# Editing a nanobody against an archaeal DUF356 domain-containing protein

Target, the DUF356 domain-containing protein: MFLTSIMKKIKGDEEGVIIAFRNKPKTESKDMKRFCNRLYGYRDHSQKGKYIYERKGLLDEIPNILINPIRSIIIVKKNDAEKILEFLKEFDAEVFFKEIKLQKEDLEKLENHKP

Starting nanobody (numbered sequentially, not by an antibody scheme): QVQLVETGGGLVQPGGSLRLSCTASGFPINSASNRWVRQAPGKGLEWLSGISPSGKVITYADSVKGRFTISRDNAKNTLYLQMNSLQPDDTAVYFCAAISYYYDPDIGFYAQRNYWGQGTQVTVSS

Co-folded model of the target and the binder:
């Protein structure tokens, strides 16, 4: 009983999800811009031109591995996956995912993710 | 047969309240991500709110935040939308939708499957 509980916690920390998505072909340009801004963040140029603000997206807040240059494949810890998936559904993106075992390299990248 | 059926629409005065229900058959409502969407006359679809399968992630569109509340009763297999402070521009057909995931052994990934109700009319007028 006790050992099984410890083993579950360790496995939970090593489990991840790989998420692949694409927006529907008919997505309007304005909706696509809003999607990208809210997912990846953006640089906001003041109307006065005097200041540049960095606006955080969802991927700035959740430790992740974003597969470049495609940027539509994301690896996260299992406990974080539901927030990514719900965001994608808000924007009606087509989504695929798979539960995976995180390798040591993956865990290092996730633990070193900079907010 | 998988089915979603919305009820609870009707005519209400400005400032009034309605509670919409969406009852699922053929699958557990909590096995899916559930959402509410509306279509006003002559307008496109507007996403309003969503609730995750676990119930831990709940989201709202800015246009309804603070006035509408999504909830779910798993025992009754029913999704709800409590709508308060209704105004004429809330007049629309309201749809519930479920997004479920199923394992596709041919590709080795979970893929999504979408289900929609037929909608219920909400009319807000004095």
């Amino acid at each position: 009983m006790f050992l099984t509980s410890i083993m579950k916690k360790i496995k939970g920390d090593e489990e991840g999800v790989i998420i692949a998505f694409r927006n529907k072909p008919k997505t309007e340009s304005k909706d696509m811009k809003r999607f990208c801004n809210r997912l990846y963040g953006y640089r906001d140029h003041s109307q006065k031109g005097k200041y540049i603000y960095e606006r955080k997206g969802l991927l700035d807040e959740i430790p992740n591995i974003l597969i470049n240059p495609i940027r539509s494949i994301i690896i996260v810890k299992k406990n974080d996956a539901e927030k990514i998936l719900e965001f994608l559904k808000e924007f009606d993106a087509e989504v695929f995912f798979k539960e995976i075992k995180l390798q040591k390299e993956d865990l290092e990248k996730l633990e070193n993710h900079k907010p | 047969q998988v089915q979603l059926v919305e009820t609870g629409g009707g005519l209400v005065q400005p400032g009034g309240s309605l509670r919409l229900s969406c009852t699922a058959s053929g699958f557990p409502i909590n096995s899916a991500s559930n959402r509410w969407v509306r279509q006003a006359p002559g307008k496109g679809l507007e996403w309003l709110s969503g609730i995750s399968p676990s119930g831990k992630v709940i989201t709202y569109a800015d246009s309804v935040k603070g006035r509408f509340t999504i909830s779910r009763d798993n025992a009754k297999n029913t999704l709800y939308l409590q709508m308060n402070s209704l105004q004429p521009d809330d007049t629309a057909v309201y749809f519930c939708a479920a997004i479920s995931y199923y394992y596709d052994p041919d590709i080795g990934f979970y893929a999504q499957r979408n289900y929609w109700g037929q909608g219920t009319q909400v009319t807000v007028s004095s």

All structures and binding outcomes described here were computed rather than measured.

Round 1. The binder received Pro53→Tyr in CDR2, with Tyr101→Phe and Ala111→Met in CDR3. Pro53 had grazed target Glu82 and Glu86, Tyr101 had rested against target Lys89 and Phe97, and Ala111 against target Phe96. The predicted grip was greatly loosened. No reliable complex emerged, so contacts could not identify the cause.

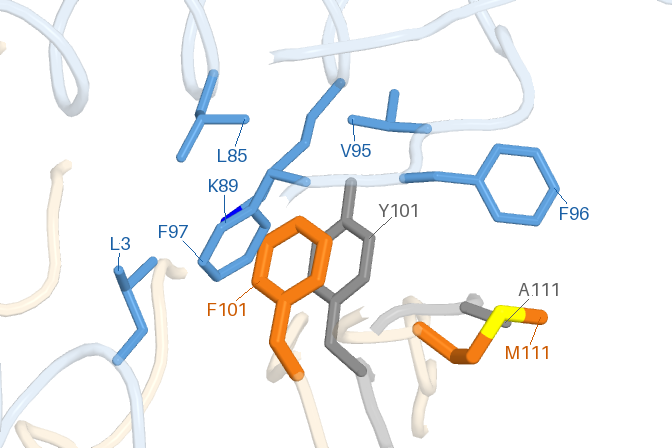
Tyr101→Phe and Ala111→Met near target Lys89, Phe96 and Phe97, with old side chains gray, new ones orange and target residues blue. Throughout, dashed lines are the polar contacts of just the one model drawn; only those that persist from model to model count as bonds in the text.

Round 2. The starting design was given Ser52→Asn, Pro53→His and Gln112→Tyr. Ser52, next to the lightly engaged Pro53, had hydrogen-bonded to target Glu82, and Gln112 to the backbone of target Val95. Computed affinity fell steeply. The binder could not be placed confidently; disturbed hydrogen bonds were one possible cause.

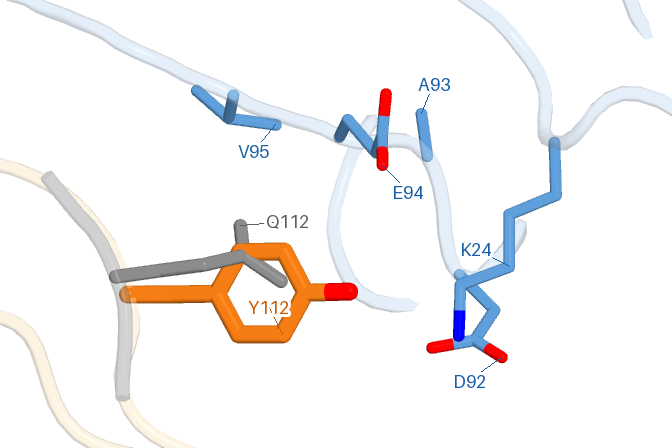
Gln112→Tyr near target Ala93, Glu94 and Val95.

Round 3. The starting design received Tyr101→Ile, Phe109→Trp, Gln112→Phe and Asn114→Arg. Tyr101 and Gln112 had the contacts described above, Phe109 had lain against target Ile18, Phe96, Phe97 and Lys98, and Asn114 had no stable partner. Predicted binding improved, making this the best design so far.

Ile101 touched target Phe97, Trp109 kept its predecessor's partners, and Arg114 hydrogen-bonded to the target backbone at Phe91 and Ala93. Phe112 nestled against target Leu85, Leu88, Lys89, Val95 and Phe97, with a backbone-to-backbone hydrogen bond to Val95. The binder shifted: its Ser33 gained a hydrogen bond to target Lys89, while its Ser52 and Ser54 lost theirs to target Glu82. Covering a largely hydrophobic patch with Phe112 plausibly helped, although no edit was isolated.

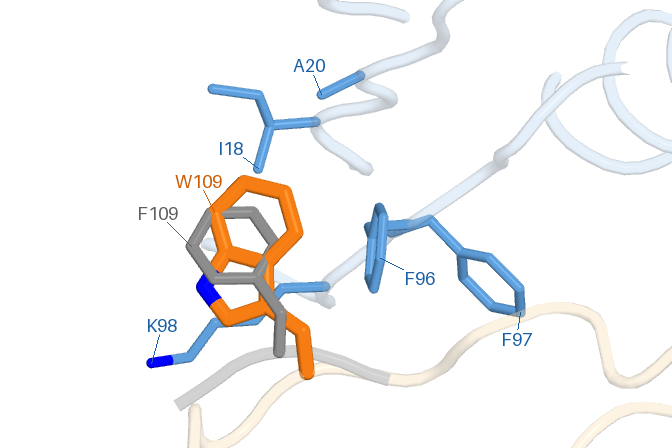
Phe109→Trp near target Ile18, Phe96, Phe97 and Lys98.

Round 4. Ala111→Arg replaced a small binder side chain lying against target Phe96. The modelled effect on binding was roughly neutral, and the edit was not kept. Arginine touched the same ring and found no additional partner, which may explain the result.

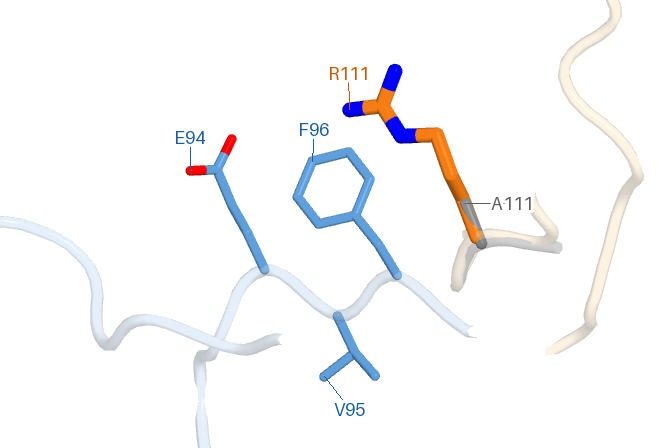
Ala111→Arg near target Glu94, Val95 and Phe96.

Round 5. The binder was altered by Arg35→Met, Ile99→Trp and Ile107→Leu. Arg35 had only brushed target Lys89 and Glu90, while Ile99 had leaned on target Lys89 and Ile107 on target Phe96. The expected grip was much weakened. No dependable pose was found; the bulky tryptophan may have crowded the target helix.

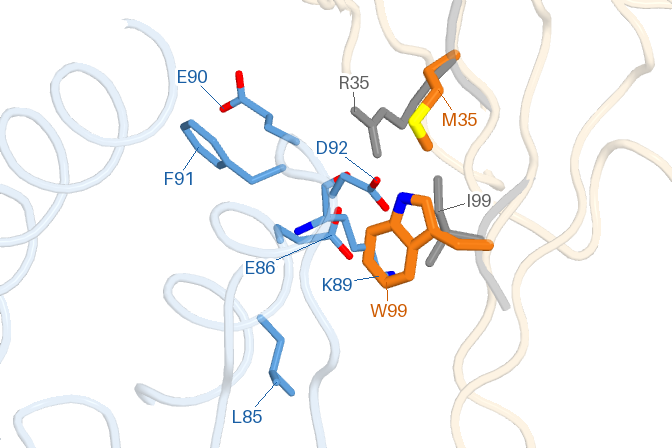
Arg35→Met and Ile99→Trp, overlaid on the earlier pose, near target Lys89, Glu90 and Asp92.

Round 6. The edits were Ser33→Asp, Arg35→Phe, Gly108→Trp and Ala111→Tyr. Ser33 had hydrogen-bonded to target Lys89, which Arg35 skimmed; Gly108 had grazed target Lys98, and Ala111 had touched target Phe96. Predicted affinity dropped sharply, and the binding mode was unresolved. Added bulk, or a more negative CDR1 facing an acidic helix, could have contributed.

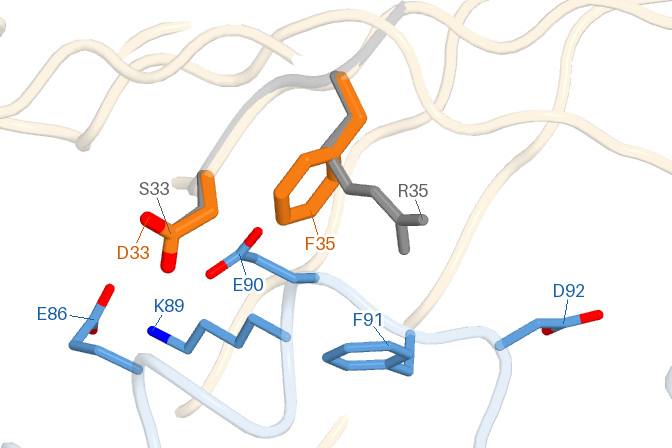
Arg35→Phe and Ser33→Asp, overlaid on the earlier pose, near target Glu86, Lys89 and Asp92.

Round 7. Val57→Ile lengthened a CDR2 side chain that had no consistent target contact. Computed binding persisted about unchanged, and the round 3 design stood. Isoleucine only just reached target Glu82, apparently too little contact to matter.

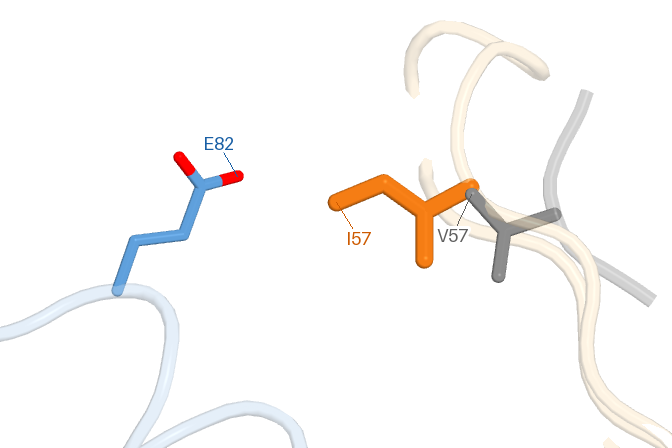
Val57→Ile near target Glu82.

Round 8. Trp109→Tyr, Ala111→Gln and Arg114→Asp were combined. Trp109 had covered target Ile18 and Phe96 through Lys98, Ala111 had met target Phe96, and Arg114 had bonded to the target backbone. The predicted effect was strongly negative, leaving no trustworthy pose. Aspartate cannot donate arginine's hydrogen bonds and might have been repelled by target Asp92, but its share was unknown.

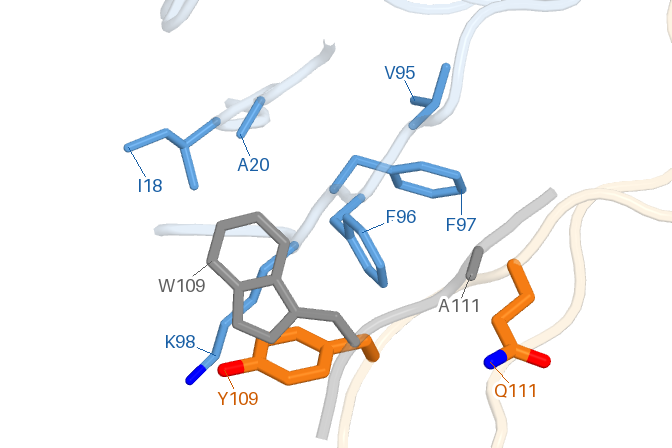
Trp109→Tyr and Ala111→Gln near target Ile18, Phe96 and Lys98.

Round 9. The binder was altered by Pro53→Glu, Ala111→Arg and Arg114→Tyr. Pro53 had lacked a stable contact, Ala111 had touched target Phe96, and Arg114 had bonded to the backbone of target Phe91 and Ala93. The modelled grip was tightened, and this became the best design so far.

Arg111 added a salt bridge to target Glu94, while Tyr114 lay against target Asp92 and hydrogen-bonded to the Ala93 backbone. Glu53 merely grazed target Glu82 and Glu86, but binder Ser52 and Ser54 regained hydrogen bonds to Glu82, which binder Val57 also touched. Since Ala111→Arg alone had been neutral, the gain probably required at least one accompanying edit.

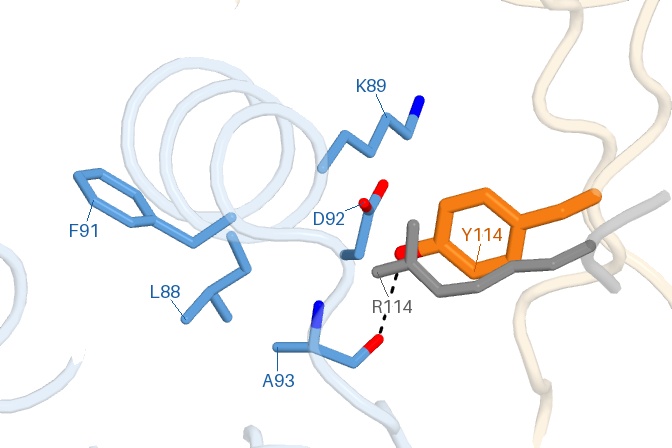
Arg114→Tyr near target Phe91, Asp92 and Ala93.

Round 10. Ile101→Phe changed a CDR3 residue resting on target Phe97. Expected affinity fell, and isoleucine was retained. Phenylalanine touched the same residue, so the contacts did not explain the loss.

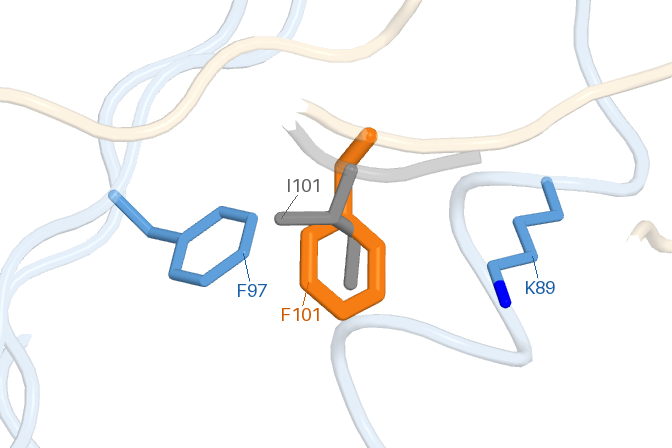
Ile101→Phe near target Lys89 and Phe97.

Round 11. The edits were Ser33→Gln, Ile99→Phe, Tyr110→Thr and Arg111→Gly. Ser33 and Ile99 had engaged target Lys89, Tyr110 had lain on target Phe97 and paired with its backbone, and Arg111 had contacted target Glu94 and Phe96. Predicted binding deteriorated severely, with no credible complex. Crowding at the target helix and a more flexible CDR3 were both possible causes.

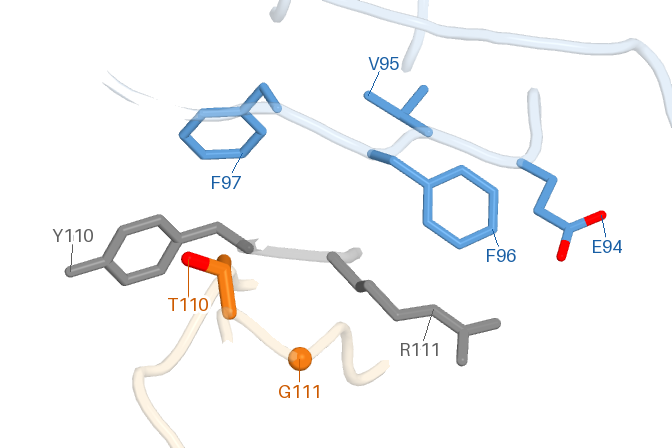
Arg111→Gly and Tyr110→Thr, overlaid on the earlier pose, near target Glu94, Phe96 and Phe97.

Round 12. Arg35→Asn, Val57→Tyr and Ile99→Gln were introduced. Arg35 had formed a salt bridge with target Asp92 and bonded to the backbone of target Lys89, a residue Ile99 also touched; Val57 had met target Glu82 and Glu86. The computed effect was strongly negative. The pose was uncertain, but short, neutral asparagine could not have preserved that salt bridge, which perhaps contributed.

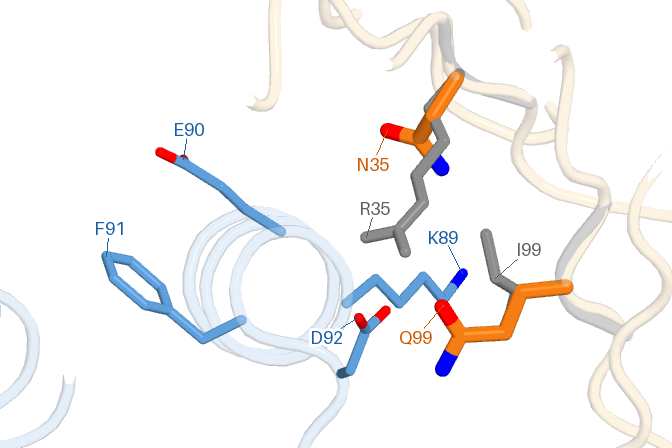
Ile99→Gln and Arg35→Asn, overlaid on the earlier pose, near target Lys89 and Asp92.

Round 13. Val57→Ile was applied to the round 9 design, where valine touched target Glu82 and Glu86. The predicted grip was tightened, and the edit was carried forward. Ile57 additionally reached target Lys83. Binder Ser33 gained a hydrogen bond to target Glu86, and binder Ser52 lost its bond to target Glu82. Unlike in round 7, this position already lay against the helix, which probably made the extra carbon useful.

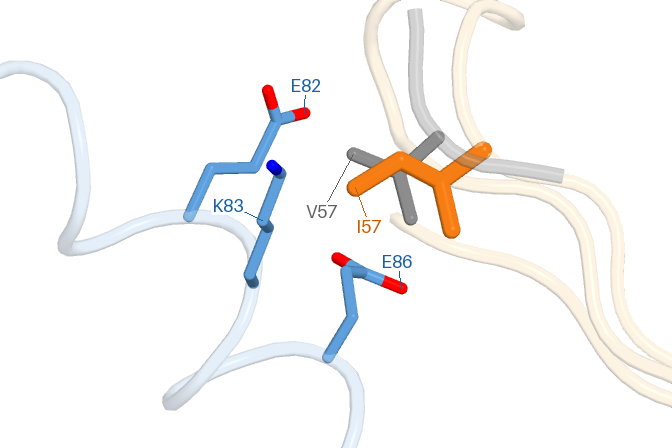
Val57→Ile near target Glu82, Lys83 and Glu86.

Round 14. Trp109→Phe, Arg111→Ala and Tyr114→Asn restored three starting residues. The outgoing residues had contacted, respectively, target Ile18 and Phe96 through Lys98; Glu94 and Phe96; and Asp92 and Ala93. Modelled affinity fell greatly. Phe109 missed target Ile18, Ala111 lacked the salt bridge, and Asn114 made just a hydrogen bond to target Asp92. These losses may have acted together.

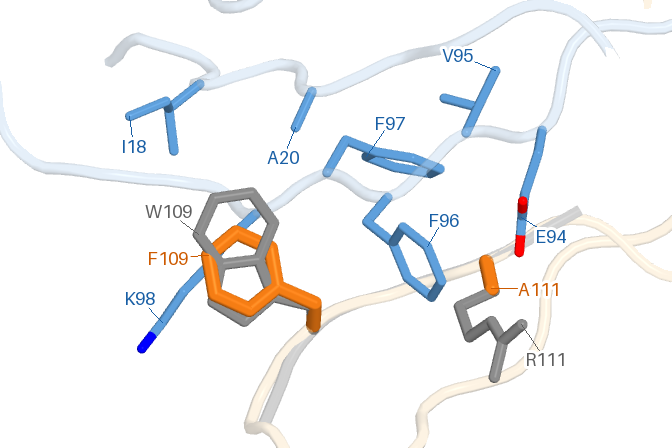
Trp109→Phe and Arg111→Ala near target Ile18, Glu94 and Phe96.

Round 15. The binder received Ser54→Tyr, Tyr110→Leu and Tyr114→Met. The old residues had hydrogen-bonded to target Glu82, Phe97 and Ala93, respectively. Expected binding deteriorated greatly, and no reliable placement was obtained. Removing the serine hydroxyl or the two aromatic rings may have been responsible.

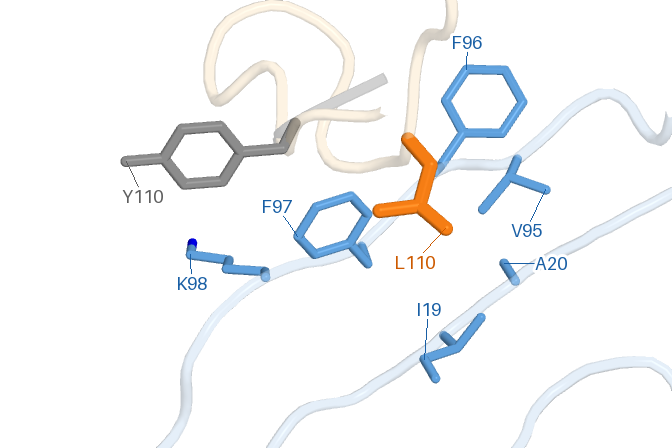
Tyr110→Leu, overlaid on the earlier pose, near target Phe96, Phe97 and Lys98.

Round 16. Ile99→Val, Ile107→Ser and Trp109→Phe were made in the round 13 design. Ile99 had touched target Lys89, Ile107 target Phe96, and Trp109 target Ile18 and Phe96 through Lys98. The predicted effect was positive, and all three were kept. The smaller residues retained those partners except Ile18. Binder Gly108 gained a backbone hydrogen bond to target Lys98, and binder Ser52 bonded again to target Glu82. Reduced bulk may have let CDR3 settle better, and Trp109→Phe alone now seemed unlikely to explain round 14.

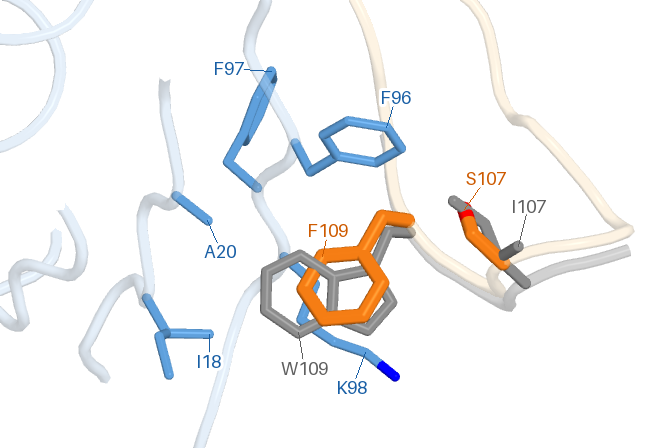
Trp109→Phe and Ile107→Ser near target Ile18, Phe96 and Lys98.

The round 16 design was the overall best, predicted to bind far better than the start through a confidently modelled interface. Its net edits were Pro53→Glu, Val57→Ile, Ile99→Val, Tyr101→Ile, Ile107→Ser, Ala111→Arg, Gln112→Phe and Asn114→Tyr.

Final sequence: QVQLVETGGGLVQPGGSLRLSCTASGFPINSASNRWVRQAPGKGLEWLSGISESGKIITYADSVKGRFTISRDNAKNTLYLQMNSLQPDDTAVYFCAAVSIYYDPDSGFYRFRYYWGQGTQVTVSS

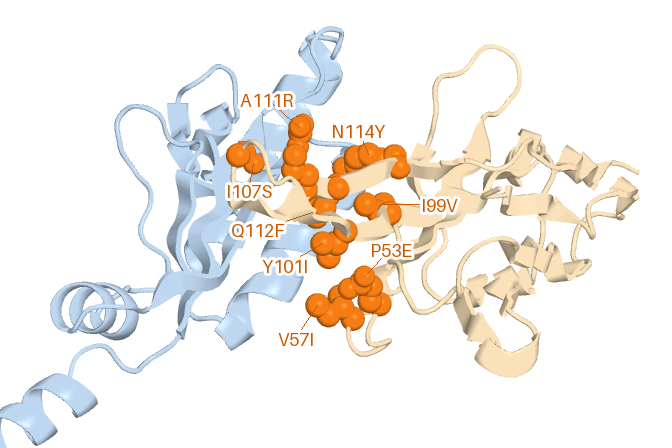
The final complex, with the target pale blue, the binder pale orange and side chains that differ from the start as orange spheres.

Along the target's Val95–Lys98 strand, the predictions favored a binder with Phe112 covering the hydrophobic patch between strand and helix, an aromatic residue at 109, and Tyr110 paired with target Phe97. Isoleucine was preferred to phenylalanine at binder position 101, and the best designs placed Arg111 against target Phe96 and Tyr114 against target Asp92. Along the charged helix, they favored small hydrogen-bonding serines at binder positions 33, 52 and 54, isoleucine at 57, a modest aliphatic residue at 99, and Arg35 reaching target Asp92 just beyond it. They disfavored variants that replaced binder Arg35 or Tyr110, or put an aromatic or polar residue at 99. Only the preferences at 57 and 101 were established by single edits; the rest were inferred from combinations and modelled contacts.